# Substitutions in a nanobody against Collinsella integration host factor

Target, integration host factor from Collinsella: MDEFDELSDAEIDALTEMDEMGKGIPNPIPLLTKEERSAASQKAIETRRTRMRLKREMKEGNLSVAAAIELPVMRRMKVFEFIRAIPGIGPNRAREFMLANSIADNRRVGGLSKHRRAQVIALGGER

Starting binder, a 125-residue nanobody (VHH): QVQLQESGGGLVQAGGSLRLSCAASGGTSSIKAMGWFRQAPGKEREFVAASNWRGGNTYYADSVRGRFTISRDNAKNTVYLEMNSLKPEDTAVYYCAATHIYLSGSLQTDLFIFWGQGTQVTVSS

Computed backbone of the complex, before any changes:
């Protein structure tokens, strides 16, 4: 159960897709208890929903990069995913930015140095 | 830099009332929501109440709904927590918190950027 509190975004998305596809997961005996599933799954699902809303607000111009990048909820998001939420930044521009600034593919927002955070914020200011 | 200053904590008898205040200063134009969390010894910090700075939405933990009321004074950059019918289990350090986003259902600590130093509330039986 404690493992659910440390799930990656990809793991959270996978669990959500399984729930939607499986409809009443057909595995009752090895199922997590209600308490175990409830605590970890709800937190993970709420985090995913919150990040999706925040990305949408960024794309719509209602949330600046400078404001978003400071939110702890964004800390474990991959940088590529984060900067693609900036208006006008598609996959090609996001990849080019990461290469130009030597940001590894698996780097998360919380792992950015002050300098790289400033470069990400500057990318958002162009919009 | 946004700074938050809590006040109004103290010792009160069970069934009593307290009003907490939190004044924000420094760069406050970026604040979209403010609220209160609490932490009892040996426990994780938990959500208590929050208010969006515009639009009037307020949110409460189930354990305090109906007993606590959050309000705000935008002119003073201040949020208040009126606590009524206090119980010994309300004993905790109460922290003011603020964020750059409007709240919409999810009320986790990781949505909040700025934190006050905390004020002790002790409810004796």
């Amino acid at each position: 159960m404690d493992e659910f509190d440390e799930l990656s975004d990809a793991e959270i998305d996978a669990l959500t897709e399984m729930d939607e596809m499986g409809k009443g997961i057909p595995n009752p005996i090895p199922l997590l208890t209600k308490e175990e599933r409830s605590a970890a799954s709800q937190k993970a699902i709420e985090t995913r929903r919150t990040r999706m809303r925040l990305k949408r607000e960024m794309k719509e111009g209602n949330l600046s990069v400078a404001a978003a990048i400071e939110l702890p909820v964004m800390r474990r998001m991959k940088v590529f995913e984060f900067i693609r939420a900036i208006p006008g930044i598609g996959p090609n521009r996001a990849r080019e930015f990461m290469l130009a600034n030597s940001i590894a593919d698996n780097r998360r927002v919380g792992g950015l140095s002050k300098h790289r955070r400033a470069q990400v914020i500057a990318l958002g200011g162009e919009r | 830099q946004v700074q938050l200053q809590e006040s109004g904590g103290g010792l009160v008898q069970a069934g009593g009332s307290l009003r907490l205040s939190c004044a924000a200063s420094g760069g406050t134009s970026s604040i979209k929501a403010m609220g209160w969390f609490r932490q009892a010894p040996g426990k994780e910090r938990e959500f208590v109440a929050a208010s969006n700075w515009r639009g009037g939405n307020t949110y409460y933990a189930d354990s305090v709904r109906g007993r606590f009321t959050i309000s705000r004074d935008n002119a003073k950059n201040t949020v208040y927590l009126e606590m009524n019918s206090l119980k010994p289990e309300d004993t905790a350090v109460y922290y003011c918190a603020a964020t750059h986003i409007y709240l919409s259902g999810s009320l986790q600590t990781d949505l909040f950027i700025f934190w006050g130093q905390g004020t002790q509330v002790t409810v004796s039986s």

Numbering runs sequentially along each chain rather than following an antibody scheme. All structures are models, and whether a substitution helps, hurts or preserves binding is computed, not measured.

The site is mostly helical. On the target, T47, T50 and R53 offer hydrogen bonds, while L54, L63, L71, P72 and V73 supply nonpolar surface. The starting binder reaches it through CDR3: I101 rests on the target's three leucines, Y102, S104, S106 and Q108 bond to the polar residues, and D110, L111 and I113 cover the stretch from target E70 to V73. Each mutant is built on and compared with the template, the best design up to that point.

## 1. I101V

With I101V, the binder likely ranks above the template. Binder I101 lies against target L54, L63 and L71; valine, one carbon shorter, keeps L63 and L71. The pose shifts, and binder L111 loses target V73. Meanwhile binder R54, in CDR2, gains a hydrogen bond to the backbone of target L7, a salt bridge with D9 and contact with I12. The smaller side chain may let the binder settle more comfortably, though the gain could also come from the CDR2 contacts. This mutant becomes the template.

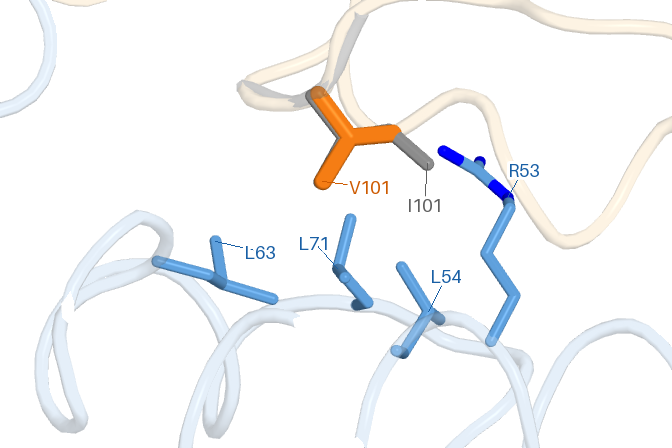
I101V near target R53, L54, L63 and L71, with the old binder laid onto the new pose; in close-ups the old side chain is gray, the new one orange and the target blue. Here and below, any dashes link polar atoms that lie close in one sampled model; the description keeps to bonds found in a majority of the models.

## 2. L103I

Given L103I, the binder is predicted to bind far less readily. Binder L103 only grazes target T16, yet the isoleucine mutant cannot be placed reliably on the target. So faint a contact does not explain the loss. Isoleucine branches next to the backbone, which may disturb the shape of CDR3. Leucine stays.

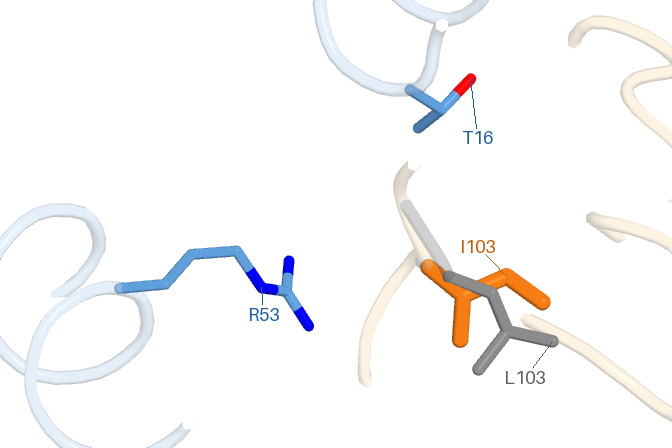
L103I laid onto the template's pose, with target T16 and R53.

## 3. L107F

The L107F mutant is expected to bind about as strongly as the template. Binder L107 has no lasting contact with the target, and phenylalanine merely brushes target E46. The pose shifts and binder R54 lets go of target L7, D9 and I12 at no evident cost, which suggests those contacts are dispensable. The template is unchanged.

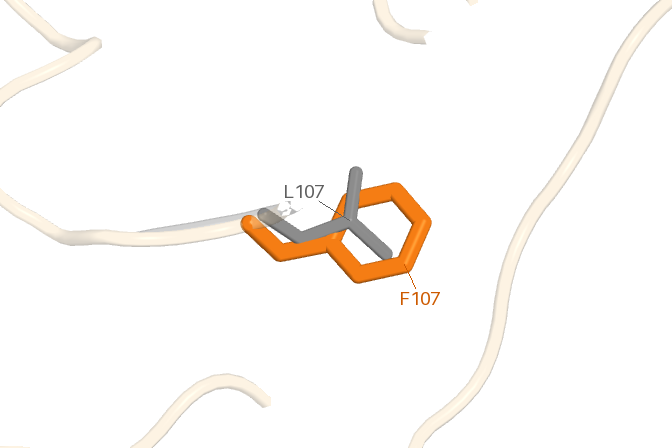
L107F, with no target residue near enough to draw.

## 4. L111D

With L111D, the predicted binding falls far below the template's. Binder L111 sits against target T50, and with aspartate no dependable pose emerges. Leucine can cover the threonine's methyl group, whereas a short carboxylate would probably have to shed water there with no charged partner in return. The substitution is dropped.

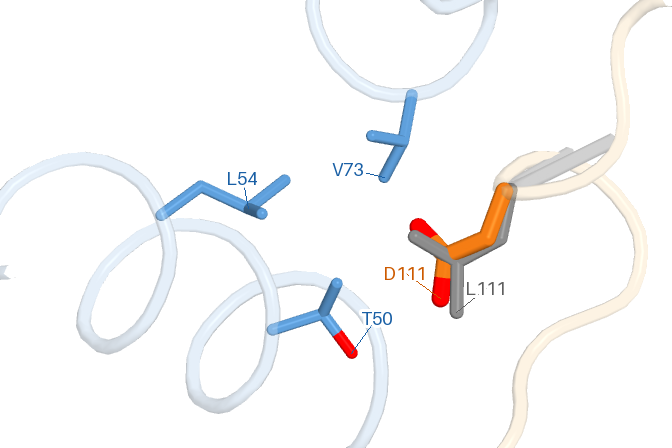
L111D laid onto the template's pose, with target T50, L54 and V73.

## 5. R54S+H100L+L107F

Carrying R54S+H100L+L107F, the binder is predicted to bind more readily. Binder H100 hydrogen-bonds to target E70; leucine trades that for nonpolar contact with target A67. Serine at binder position 54 gives up the arginine's hold on target L7, D9 and I12, and F107 again just skims target E46. As the pose shifts, binder G56 and N57 also lose their bonds to target D13, and N57 its bond to T16.

The design thus improves while shedding CDR2 contacts. Leucine suits the methyl group of A67, but neither H100L nor R54S is tested alone, and L107F alone is neutral, so the credit cannot be assigned. All three enter the template.

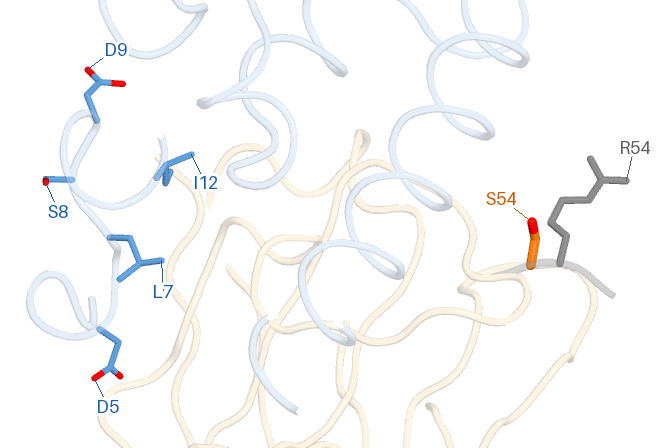
R54S with target D5, L7, S8, D9 and I12.

## 6. Q108R

The Q108R mutant is computed to bind far more weakly than the template. Binder Q108 lies against target E46 and T50 and hydrogen-bonds to T47 and T50. Arginine keeps a bond to T47, forms a salt bridge with E46 and reaches K43, touching it and bonding to its backbone. However, it loses T50 and the binder adopts a different pose. The longer side chain may not fit the original arrangement, and a new salt bridge does not compensate. Glutamine stays.

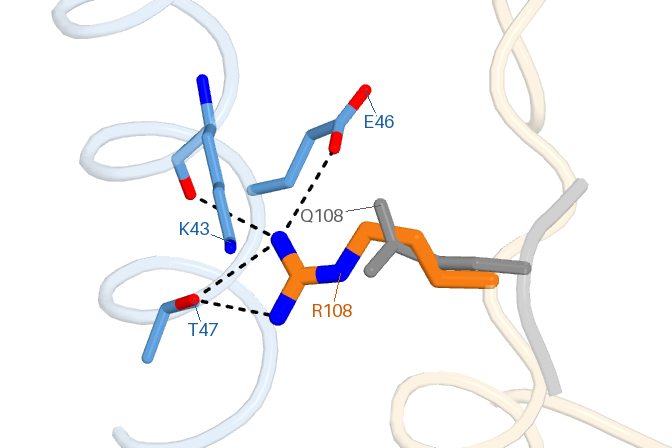
Q108R with target K43, E46 and T47, the old binder laid onto the new pose.

## 7. F112E

With F112E, the binder likely ranks far below the template. Binder F112 makes only glancing contact with target P72, but the glutamate mutant has no trustworthy pose. That contact seems too small to account for the result. The ring may support the CDR3 fold, or the added negative charge may be unwelcome near target E70. The substitution is not kept.

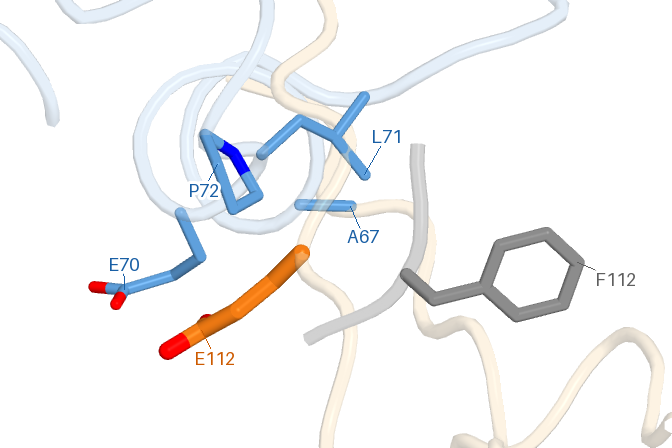
F112E laid onto the template's pose, with target A67, E70, L71 and P72.

## 8. Y102W

Given Y102W, the binder is expected to bind more readily. Binder Y102 hardly reaches target R53, and tryptophan makes no persistent target contact at all. The changes are in its neighbors. Binder L103 now lies against target R53 and L54, S104 bonds to R53 through its backbone instead of its side chain, and S106 loses its bonds to target E46 and T50. The larger ring plausibly reshapes the loop so that L103 meets the helix. Y102W joins the template.

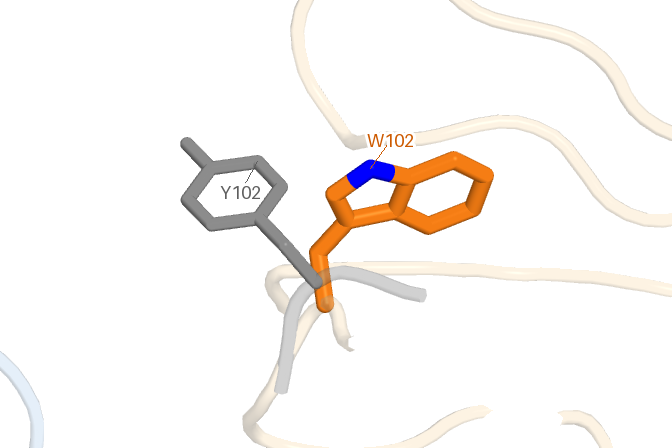
Y102W, with no target residue within drawing range.

## 9. L100R+L103Q+D110A

The L100R+L103Q+D110A mutant is predicted to bind far more weakly than the template. No reliable pose remains. In the template, binder L100 touches target A67, L103 touches R53 and L54, and D110 rests on P72 and V73 while pairing backbone to backbone with V73. Making both leucines polar probably spoils their nonpolar packing, and alanine offers less surface than aspartate, but the effects cannot be separated. None is retained.

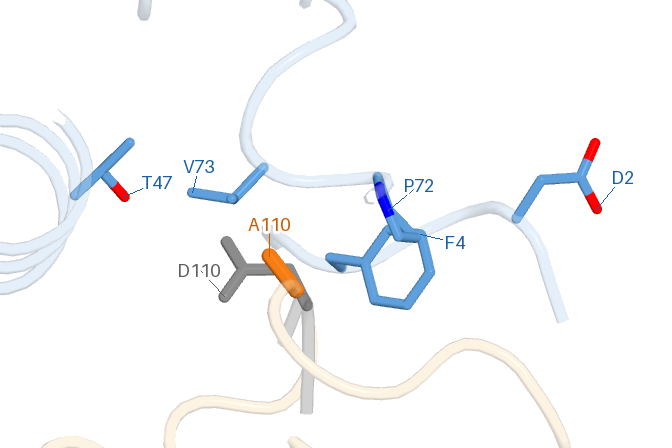
D110A with target D2, F4, T47, P72 and V73.

## 10. T109I

With T109I, the binder likely ranks alongside the template. Neither threonine nor isoleucine at this binder position engages the target steadily. Elsewhere, binder Q108 gains a hydrogen bond to target T47 and S106 loses one to R53. Extra nonpolar surface seems to bring little where it has nothing to cover. Threonine stays.

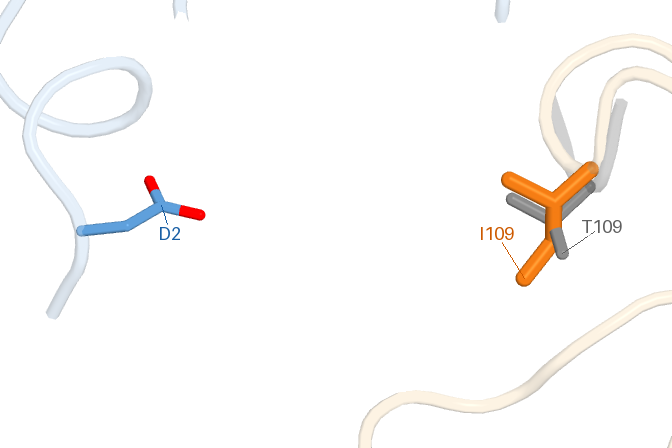
T109I with target D2.

## 11. T99W

Carrying T99W, the binder is predicted to bind far less readily. Binder T99, at the base of CDR3, only just reaches target L71, and the tryptophan mutant yields no credible pose. The large ring may crowd the interface or the loop itself, so nearness to a nonpolar patch need not mean there is room to fill. The template stands.

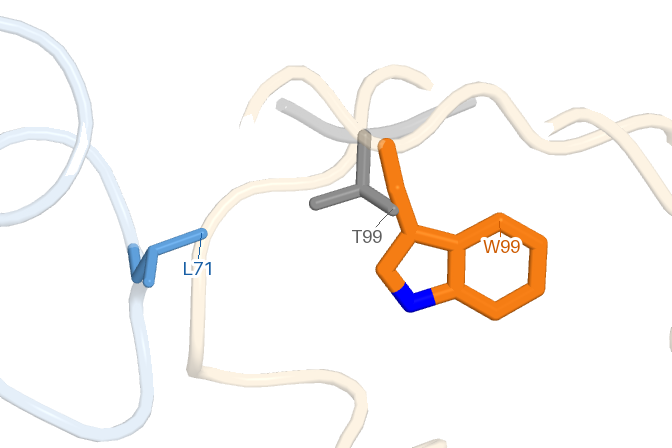
T99W laid onto the template's pose, with target L71.

## 12. F107S+T109S+F112K

The F107S+T109S+F112K mutant is expected to bind far more weakly than the template. It cannot be placed with confidence, although binder F107 and T109 have no regular target contact and F112 only brushes target P72. Lost contacts explain little here. As in F112E, a charge replaces the ring at 112, this time a positive one, which hints at a structural role for the ring; the serines could also contribute. All three are discarded.

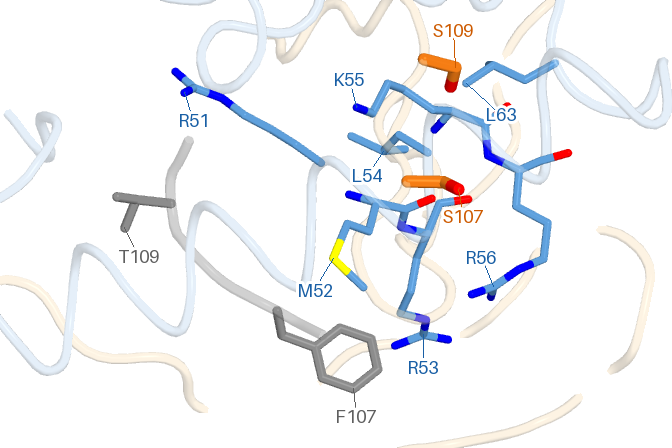
F107S and T109S laid onto the template's pose, with target R51, M52, R53, L54, K55, R56 and L63.

## 13. L103R

With L103R, the binder's predicted rank drops far below the template's. Binder L103 lies against target R53 and L54, and arginine leaves no convincing pose. It would bring a positive charge beside R53 and a polar tip against L54. Since even isoleucine fares badly on an earlier template, leucine's shape probably matters as well as its lack of charge. Leucine stays.

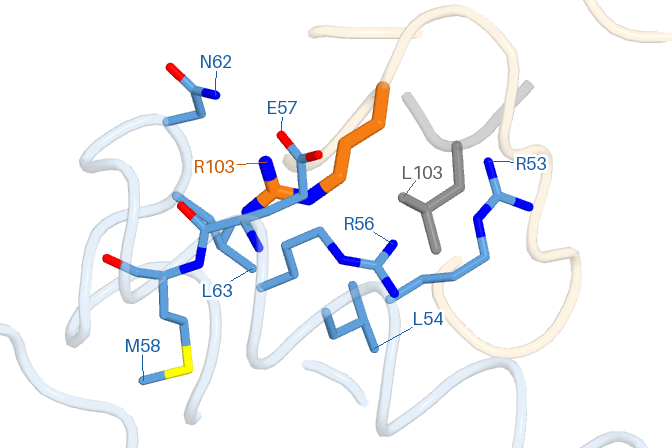
L103R laid onto the template's pose, with target R53, L54, R56, E57, M58, N62 and L63.

## 14. L100D+L103R+D110E

Given L100D+L103R+D110E, the binder is computed to bind far less readily. The substitutions affect the binder residues touching target A67, R53 and L54, and P72 and V73, respectively, and the pose becomes uncertain. L103R alone is enough for such a loss, so this mutant says little about aspartate at 100 or glutamate at 110. The template is unchanged.

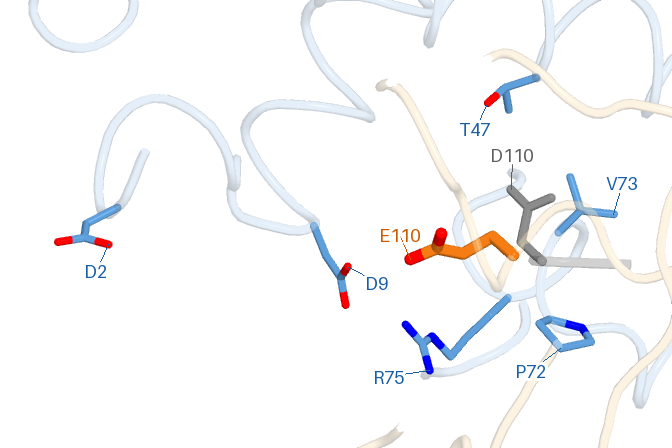
D110E with target D2, D9, T47, P72, V73 and R75.

## 15. S104Q

The S104Q mutant is predicted to bind about as strongly as the template. Binder S104 hydrogen-bonds to target R53 through its backbone, and glutamine does the same. A main-chain bond can survive a change of side chain, which likely explains the tolerance. Serine is retained.

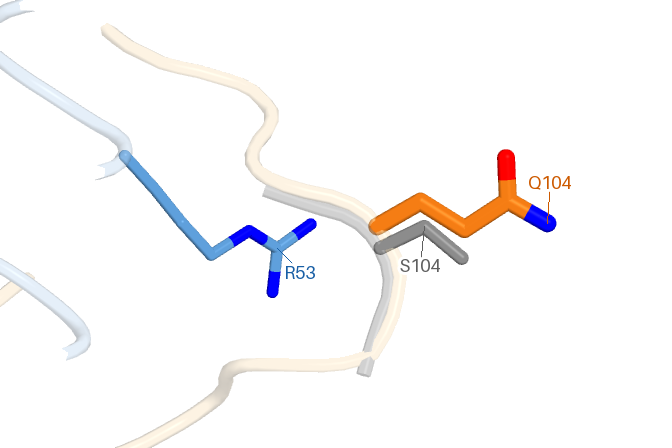
S104Q with target R53.

## 16. V101L

With V101L, the binder likely ranks below the template. In this template binder V101 touches target L54, L63 and L71, and leucine touches the same residues, so the contacts do not account for the drop. Together with I101V, the result suggests that this patch fits compact valine better than either larger side chain. Valine stays.

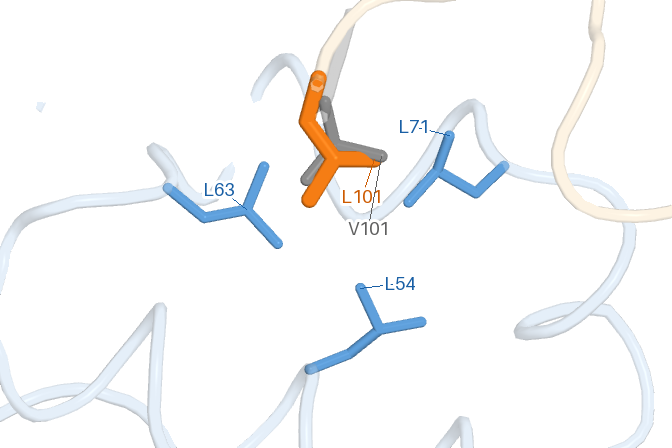
V101L with target L54, L63 and L71.

## 17. L103D+D110R+L111H

Carrying L103D+D110R+L111H, the binder is expected to bind far less readily. No dependable pose is found. Binder L103, on target R53 and L54, and L111, on target T50 and L54, both turn polar, while the charge at 110 reverses beside target P72 and V73. The loss agrees with earlier sensitivity at 103 and 111, but no single substitution can be blamed. None is kept.

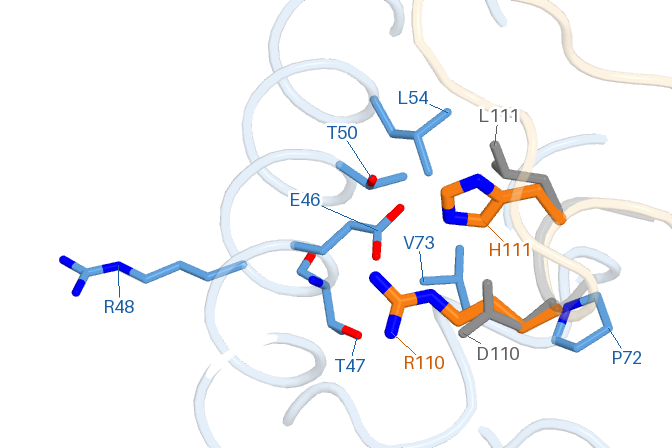
D110R and L111H laid onto the template's pose, with target E46, T47, R48, T50, L54, P72 and V73.

## 18. S104T+G105H+F112A

The S104T+G105H+F112A mutant is predicted to bind more weakly than the template. Binder T104 keeps the backbone bond to target R53 and adds one from its side chain. Histidine at 105 loses glycine's slight contact with R53, binder S106 loses its bond to that residue, and A112 still grazes target P72. Losing glycine's flexibility or the ring at 112 could be responsible. The pose survives with alanine at 112, so the earlier, larger losses may reflect charge there more than the missing ring. The template stands.

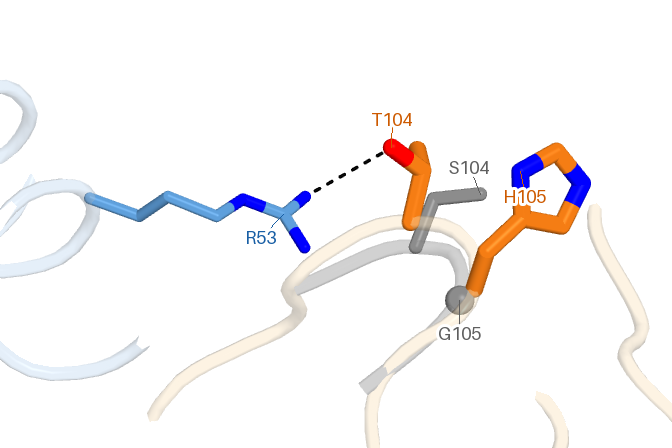
S104T and G105H with target R53.

## The final design

The best design is the mutant from step 8, which carries R54S+H100L+V101 in place of I101, along with Y102W+L107F. It is predicted to bind far better than the starting nanobody, and its interface is modelled with confidence.

Final sequence: QVQLQESGGGLVQAGGSLRLSCAASGGTSSIKAMGWFRQAPGKEREFVAASNWSGGNTYYADSVRGRFTISRDNAKNTVYLEMNSLKPEDTAVYYCAATLVWLSGSFQTDLFIFWGQGTQVTVSS

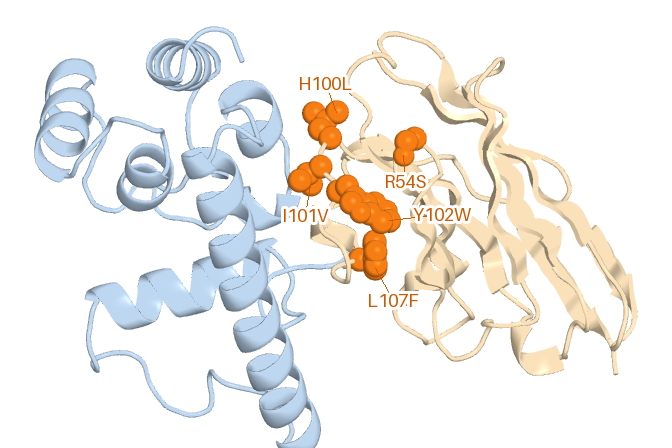
The whole final complex, with the target pale blue, the binder pale orange and side chains that differ from the start as orange spheres.

## What this target wants

The predictions favor a CDR3 that covers the target's nonpolar surface with well-fitted aliphatic side chains. Binder V101 meets target L54, L63 and L71, and does better than isoleucine or leucine. Leucines at binder 103 and 111 flank target L54, touching R53 and T50 respectively. Binder L100 on target A67 and I113 on E70 and L71 extend this surface, though neither is tested alone.

Polar contacts complete the modelled interface. Binder S106 and the backbone of S104 bond to target R53, neutral Q108 bonds to T50, and D110 pairs its backbone with that of V73. Tryptophan is favored over tyrosine at binder 102, apparently for its effect on the loop. Single substitutions at binder 104, 107 and 109 are tolerated, and the CDR2 contacts appear expendable.

The predictions argue against charge at binder 103, 111 or 112, isoleucine at 103, arginine at 108 and tryptophan at 99. Residues that scarcely touch the target, such as binder T99 and F112, should not be assumed free to change.